Q: The target is a peptidylprolyl isomerase from a flowering plant: MGVEKQVIRPGTGPKPTPGQTVTVHCTGYGKNGDLSEKFWSTKDPGQQPFSFQIGKGSVIKGWDEGVMGMQVAEVARLRVLFHQTLNPFQVYLVVLQLHI

The starting binder is a nanobody, numbered sequentially along its chain: QVQLVESGGGSVQAGGSLRLSCAASGKFSSFKAVGWFRQAPGKEREGVAALYTSFGETYYADSVKGRFTVSLDNAKNTVYLQMNSLKPEDTALYYCAAMKRFSPSWINPDEFDYWGQGTQVTVSA

Modelled complex:
Amino acid sequence: MGVEKQVIRPGTGPKPTPGQTVTVHCTGYGKNGDLSEKFWSTKDPGQQPFSFQIGKGSVIKGWDEGVMGMQVAEVARLRVLFHQTLNPFQVYLVVLQLHI
Amino acid sequence: QVQLVESGGGSVQAGGSLRLSCAASGKFSSFKAVGWFRQAPGKEREGVAALYTSFGETYYADSVKGRFTVSLDNAKNTVYLQMNSLKPEDTALYYCAAMKRFSPSWINPDEFDYWGQGTQVTVSA
């Protein structure tokens, strides 16, 4: 229940399987509870596409679950709730999968 | 330049507890994440725990879940690793590390920019 996905642009490629290495572009929002404020993007200066092994718990909350349901070329917003403190945060992902 | 200094290491018998501390020359709140890594003799450095400063979310390696807790005290500018129910397999040199540029990969040492010199933890049977 911690991840909600909204498809912005549908993909046409396959979905990843657990253990597969995926590559994404992403922009994260919700800095200090402000959903209009970016905290990070793979498109920021000095950043690059991010690769990780999906389904392994090696990345922050929501990414394994959210990206697992995405197709190649899909753009989606993932709403992730963090309940560590008094204020939940939302993290939005814009995902572009790359083939290996 | 940022310097990180670990302390609180030592020797303890299995089942015991230790609390590691990490002090920094700059504010921990200015980093994206702080992590604890460890390296046993003859093994690769491995991720143990991490805390992301913007969200307060914590992450743990499977081998330490339920036994270790990472925390940040902003007032004291100190990161802690509380280690309970210690096992001989936890014997290692423990490093504090800080992430300058955000990465979602909390477990990968290559994503951390600043490192301490390490503090030894030895757990005897």

Where do they meet?

A: All the structures and binding outcomes here are computer predictions, not measurements. The site is rich in hydrophobic residues. The binder's CDR2 loop covers target F39, I60, K61, F82, F89 and V91, while CDR3 lies against target F39, W40, F50, W63 and the loop from G57 to I60.

Q: Does F102N in the binder leave binding intact?

A: No, it severely impairs predicted binding. F102, in CDR3, rests against the rings of target F39 and W40. With asparagine there, the binder has no reliable placement, probably because a small polar amide cannot replace a phenyl ring in that aromatic cluster.

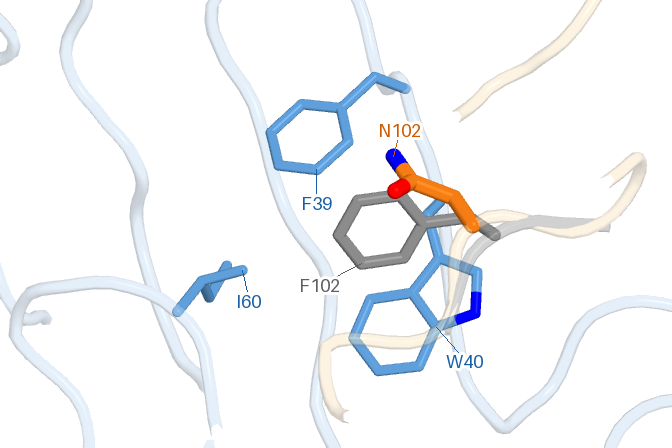
F102N is overlaid on the earlier pose near target F39, W40 and I60, with the old side chain gray, the new one orange and target residues blue. In every panel, a dashed line is a polar contact in that particular model; the discussion ignores those that don't recur across predictions.

Q: Briefly: F102D and binding?

A: It is predicted to impair it badly, and the docking is again uncertain. Aspartate removes the same ring and would bring a negative charge beside target F39 and W40, where shedding its water is likely costly.

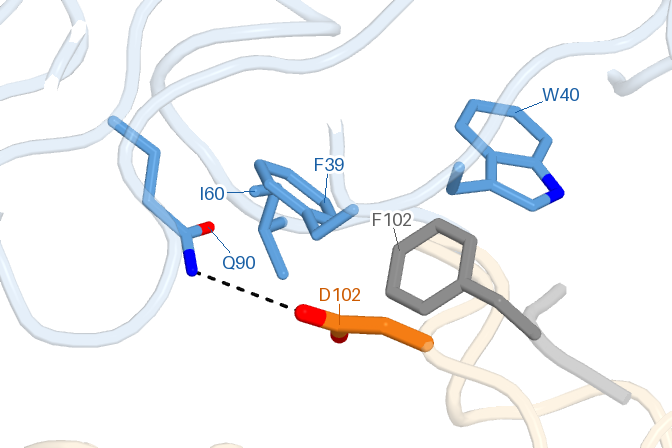
F102D is shown with target F39, W40, I60 and Q90.

Q: Any binding benefit from T58N+F102V?

A: None. The pair is a large predicted liability, with no dependable bound structure. Binder T58, in CDR2, normally hydrogen-bonds to target Q84. Valine keeps position 102 hydrophobic but may be too short to span target F39 and W40. Either substitution could be responsible.

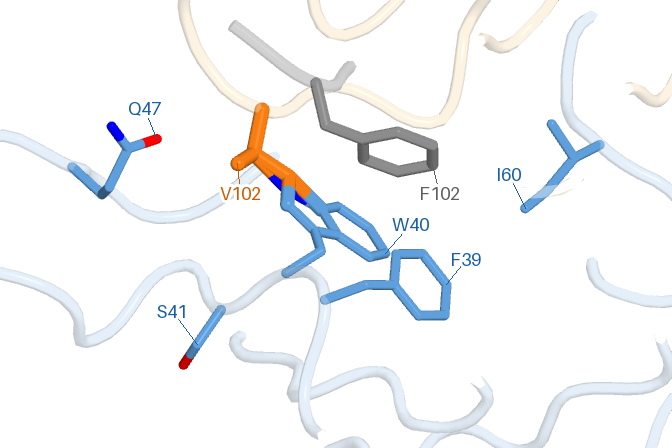
F102V is shown with target F39, W40, S41, Q47 and I60.

Q: Does E57Q+P104K leave binding intact?

A: No, predicted binding falls sharply and the placement becomes unreliable. Binder E57 lies against target F82. P104, in CDR3, nestles among target W40, F50, I60 and W63 and shares a backbone hydrogen bond with I60. A long, charged lysine seems ill suited to that pocket, though this mutant does not separate the two substitutions.

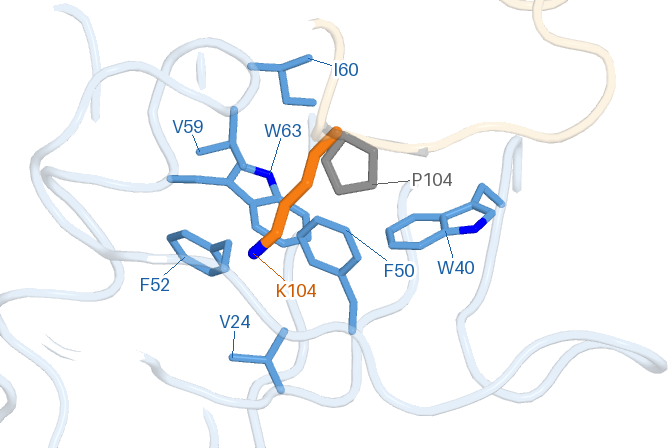
P104K is overlaid on the earlier pose among target residues including W40, F50, I60 and W63.

Q: Briefly: P104R and binding?

A: It greatly impairs modelled binding, leaving no trustworthy picture of the complex. Here a change at 104 is enough alone. Proline's compact ring probably both fills the hydrophobic pocket and shapes the loop for its backbone bond, and arginine is poorly built for either job.

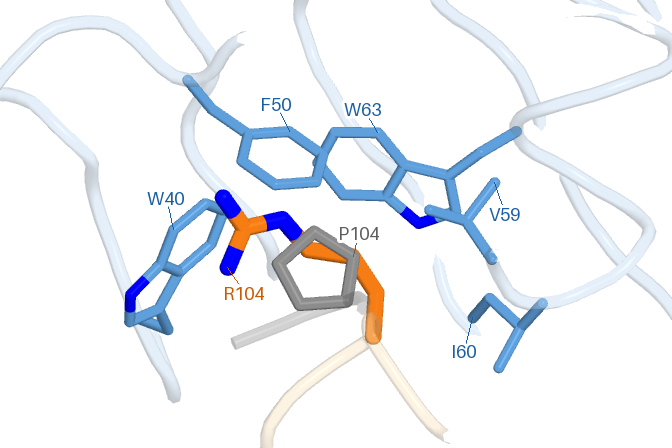
P104R is shown with target W40, F50, V59, I60 and W63.

Q: Any binding benefit from F55W+W106S?

A: None, it is a serious predicted liability, and the new contacts cannot be read reliably. F55, in CDR2, touches target F39, F82, F89 and V91. W106, in CDR3, hydrogen-bonds to the backbone of target G57 and leans on V59. One aromatic grows while another disappears, so this mutant alone cannot assign the loss.

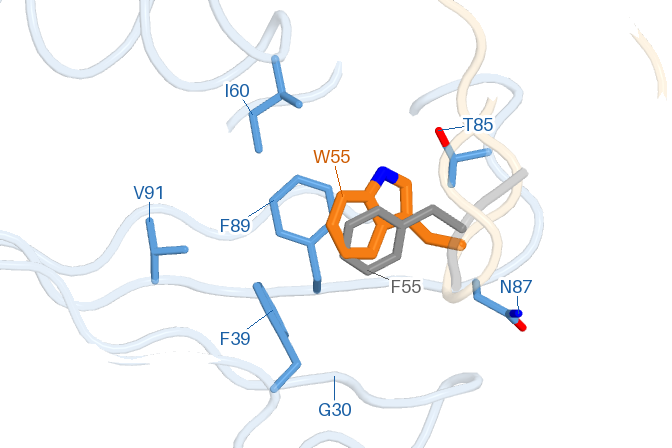
F55W is shown with target residues including G30, F39, I60, F89 and V91.

Q: Does R101K leave binding intact?

A: Yes, predicted binding is essentially untouched. R101, in CDR3, only grazes target P45, G46 and Q47, and lysine still brushes the last two. Keeping the charge at a peripheral position plausibly changes little. The starting sequence remains the best design so far.

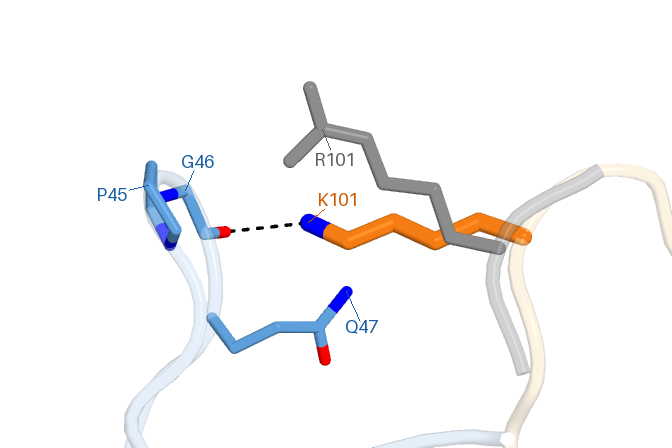
R101K is shown with target P45, G46 and Q47.

Q: Briefly: F102Y+S103V and binding?

A: The pair is predicted to impair it, and the binder's position is uncertain. Tyrosine adds a hydroxyl to the ring that meets target F39 and W40. Valine puts a branched side chain where binder S103 only skims target F50. The hydroxyl may fit poorly, or valine may distort CDR3 next to P104.

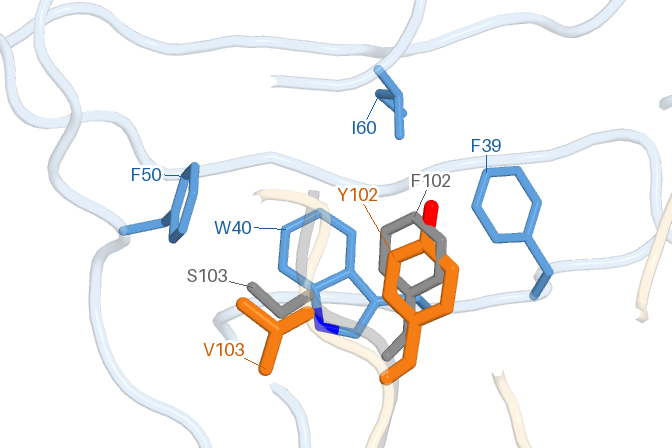
F102Y+S103V is shown with target F39, W40, F50 and I60.

Q: Any binding benefit from F55W alone?

A: Yes, a predicted benefit, making this the best design so far. Like phenylalanine, tryptophan sits against target F39 and F82, although F89 and V91 drop out of its main contacts. Its broader ring and indole NH, a hydrogen-bond donor, may suit this patch better. The result also points to W106S as the damaging half of F55W+W106S.

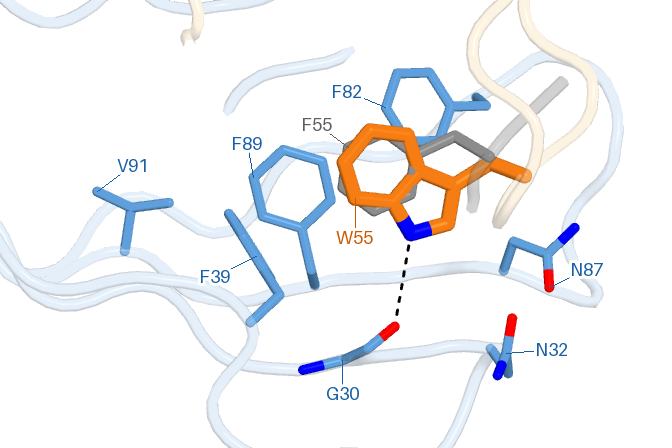
F55W is shown with target residues including G30, F39, F82, F89 and V91.

Q: Does adding I107N leave binding intact?

A: Yes, and it improves predicted binding, so it is carried forward with F55W. Both side chains at this CDR3 position touch target S58, but with asparagine, binder W106 reaches S58 as well. A short polar group may be a better neighbour for serine and let the loop settle closer.

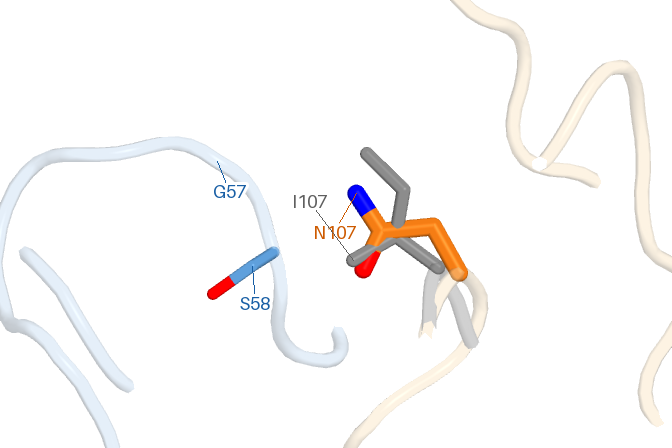
I107N is shown with target G57 and S58.

Q: Briefly: Y52F and binding?

A: No real predicted effect, so the binder keeps Y52. Either ring at this CDR2 position rests on target I60, suggesting that the hydroxyl matters little. Nearby, binder W55 trades contacts with target Q90 and Y92 for one with F89 and a backbone hydrogen bond to T85.

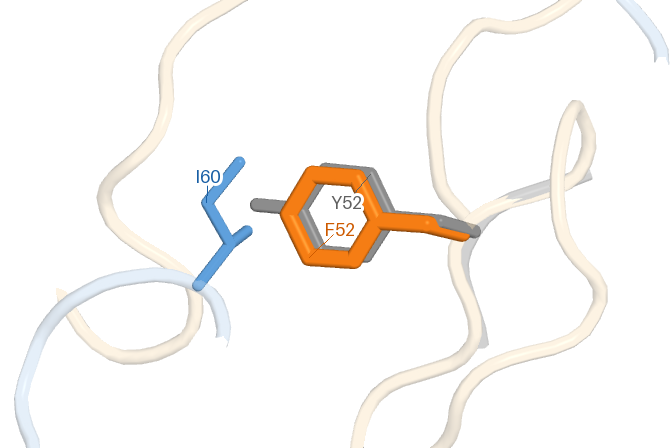
Y52F is shown with target I60.

Q: Any binding benefit from F102L?

A: None. It is a major predicted liability, with no convincing bound arrangement. Leucine is sizeable and hydrophobic, so greasiness alone seems insufficient. Target F39 and W40 appear to favor a flat aromatic partner.

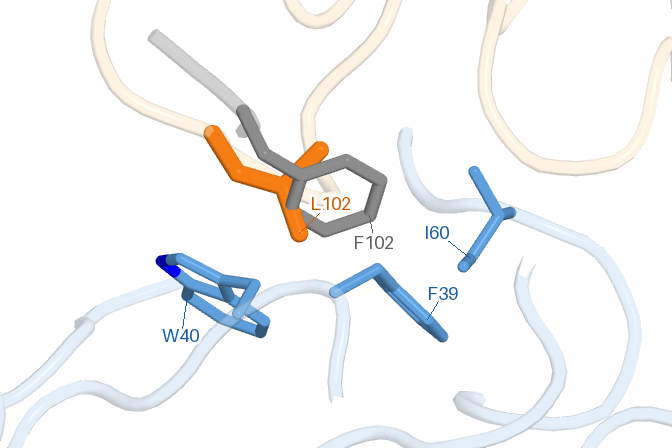
F102L is shown with target F39, W40 and I60.

Q: Does S54R+N107D leave binding intact?

A: Yes, it is about the same in the prediction, and neither substitution is kept. S54, in CDR2, hardly reaches target N32 and Q90, whereas arginine hydrogen-bonds to the backbone of target G30 and lies along K31 and F39. Binder D107 still touches target S58. Binder K32 no longer sits near the like charge of target K31, and binder W55 gains target F89 but loses Q90 and its own hydrogen bond to G30. These gains and losses may cancel.

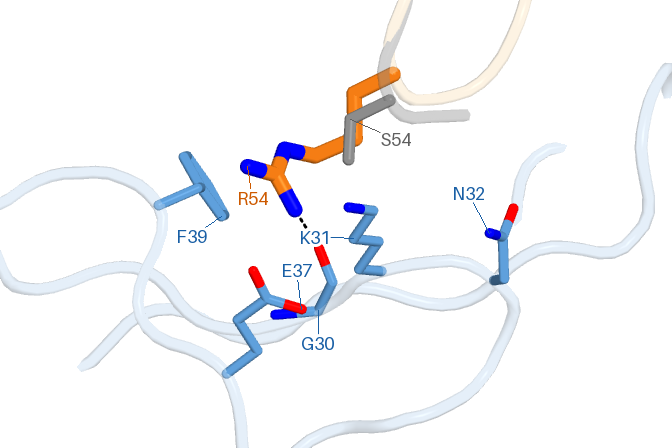
S54R is shown with target G30, K31, N32, E37 and F39.

Q: Briefly: N107K and binding?

A: It impairs predicted binding. Lysine still meets target S58, but binder W106 loses its contact with that serine. The long, charged side chain may keep this stretch of CDR3 from sitting as closely.

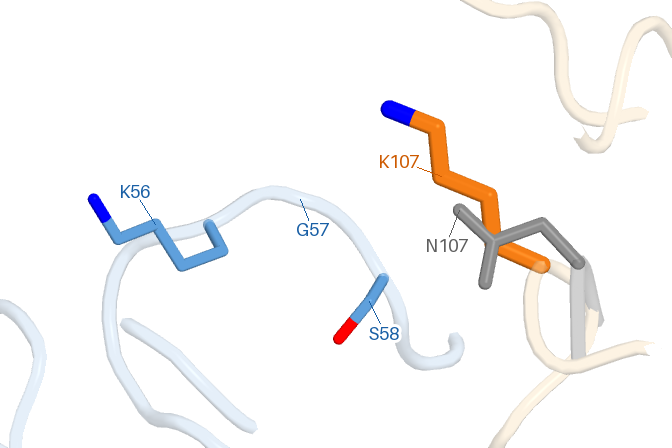
N107K is shown with target K56, G57 and S58.

Q: Any binding benefit from N107M?

A: None, the predicted loss is large. Methionine touches target S58, but binder W106 again loses S58, and binder W55 loses target Y92. Since methionine is uncharged, length or the missing amide may matter more here than charge.

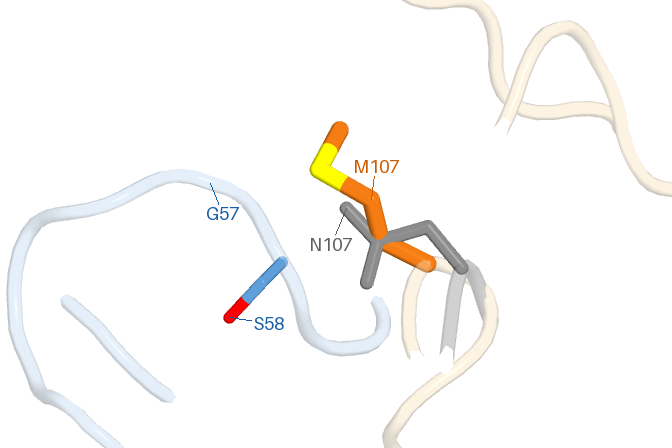
N107M is shown with target G57 and S58.

Q: Does S54L+E57S leave binding intact?

A: Yes, and predicted binding improves, so both join F55W+I107N in the best design so far. Where serine made only glancing contact, L54 lies against target K31 and F39 and forms a backbone-to-backbone hydrogen bond with target N32. Binder S57 keeps glutamate's contact with target F82. Binder W55 gains target I60 while losing Q90, and binder K32 is no longer close to target K31. Better hydrophobic coverage, less repulsion and removing a charge beside target F82 could all help, but neither substitution can take the credit alone.

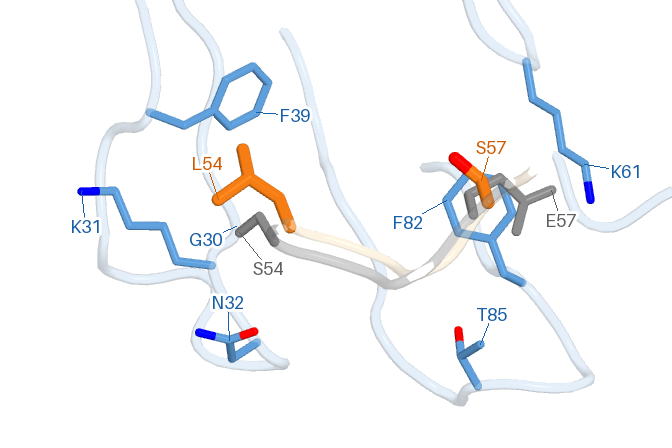
S54L+E57S is shown with target residues including K31, N32, F39, K61 and F82.

Q: Briefly: N107Q and binding?

A: It is predicted to impair it. Glutamine keeps the contact with target S58 and makes a backbone hydrogen bond to it, so the contacts do not explain the loss. It carries the same amide as asparagine on a longer stem, which suggests that length matters.

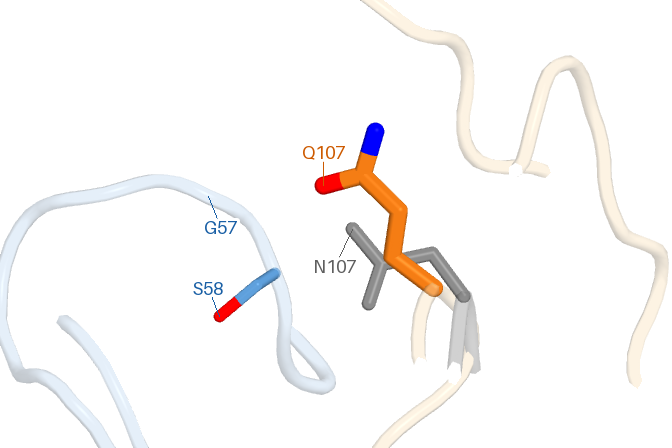
N107Q is shown with target G57 and S58.

Q: Any binding benefit from N107M with S54L+E57S now present?

A: None, it remains a predicted liability. M107 touches target S58 and bonds to it through the backbone, but binder W106 once more loses its packing against S58. The altered CDR2 does not seem to change the preference for a short polar residue here.

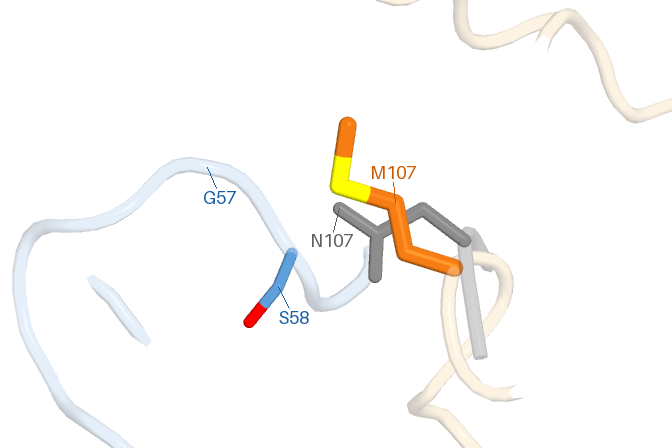
N107M is shown beside target G57 and S58.

Q: Does Y59T leave binding intact?

A: No, it impairs predicted binding. Binder Y59, in CDR2, lies across target I60 and K61 and hydrogen-bonds to the K61 backbone. Threonine also has a hydroxyl but makes no lasting contact, presumably because it cannot reach. A new contact between binder P104 and target V59 does not make up the difference.

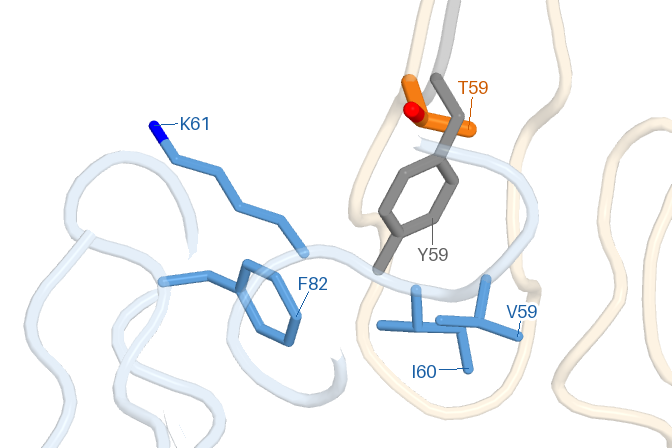
Y59T is shown with target V59, I60, K61 and F82.

Q: Which design comes out best overall?

A: The one carrying S54L+F55W+E57S+I107N. It is predicted to bind far better than the start, and its interface is modelled with confidence.

Its sequence is: QVQLVESGGGSVQAGGSLRLSCAASGKFSSFKAVGWFRQAPGKEREGVAALYTLWGSTYYADSVKGRFTVSLDNAKNTVYLQMNSLKPEDTALYYCAAMKRFSPSWNNPDEFDYWGQGTQVTVSA

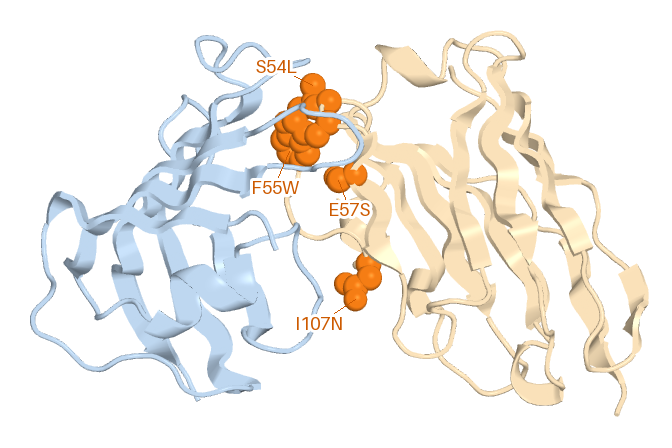
The final complex is shown with the target pale blue, the binder pale orange and the side chains of S54L+F55W+E57S+I107N as orange spheres.

Q: What does this target want from a binder?

A: The predictions favor closely fitted rings against its hydrophobic surface, supported by hydrogen bonds to its loop backbones. In CDR3, that means phenylalanine at 102 against target F39 and W40, proline at 104 in the pocket of target W40, F50, I60 and W63, and tryptophan at 106 along target G57 to V59. Position 107 does best with a short, polar asparagine beside target S58.

In CDR2, they favor tryptophan at 55, which in the final design meets target F39, I60, F82 and F89 and hydrogen-bonds to the G30 backbone, and tyrosine at 59 to reach target I60 and K61. Leucine at 54 and serine at 57 are favored as a pair. Binder positions 52 and 101 tolerate conservative swaps.

The predictions argue against replacing the binder's F102, even with leucine, putting a long charged residue at 104, shrinking W106 or Y59, or lengthening the side chain at 107.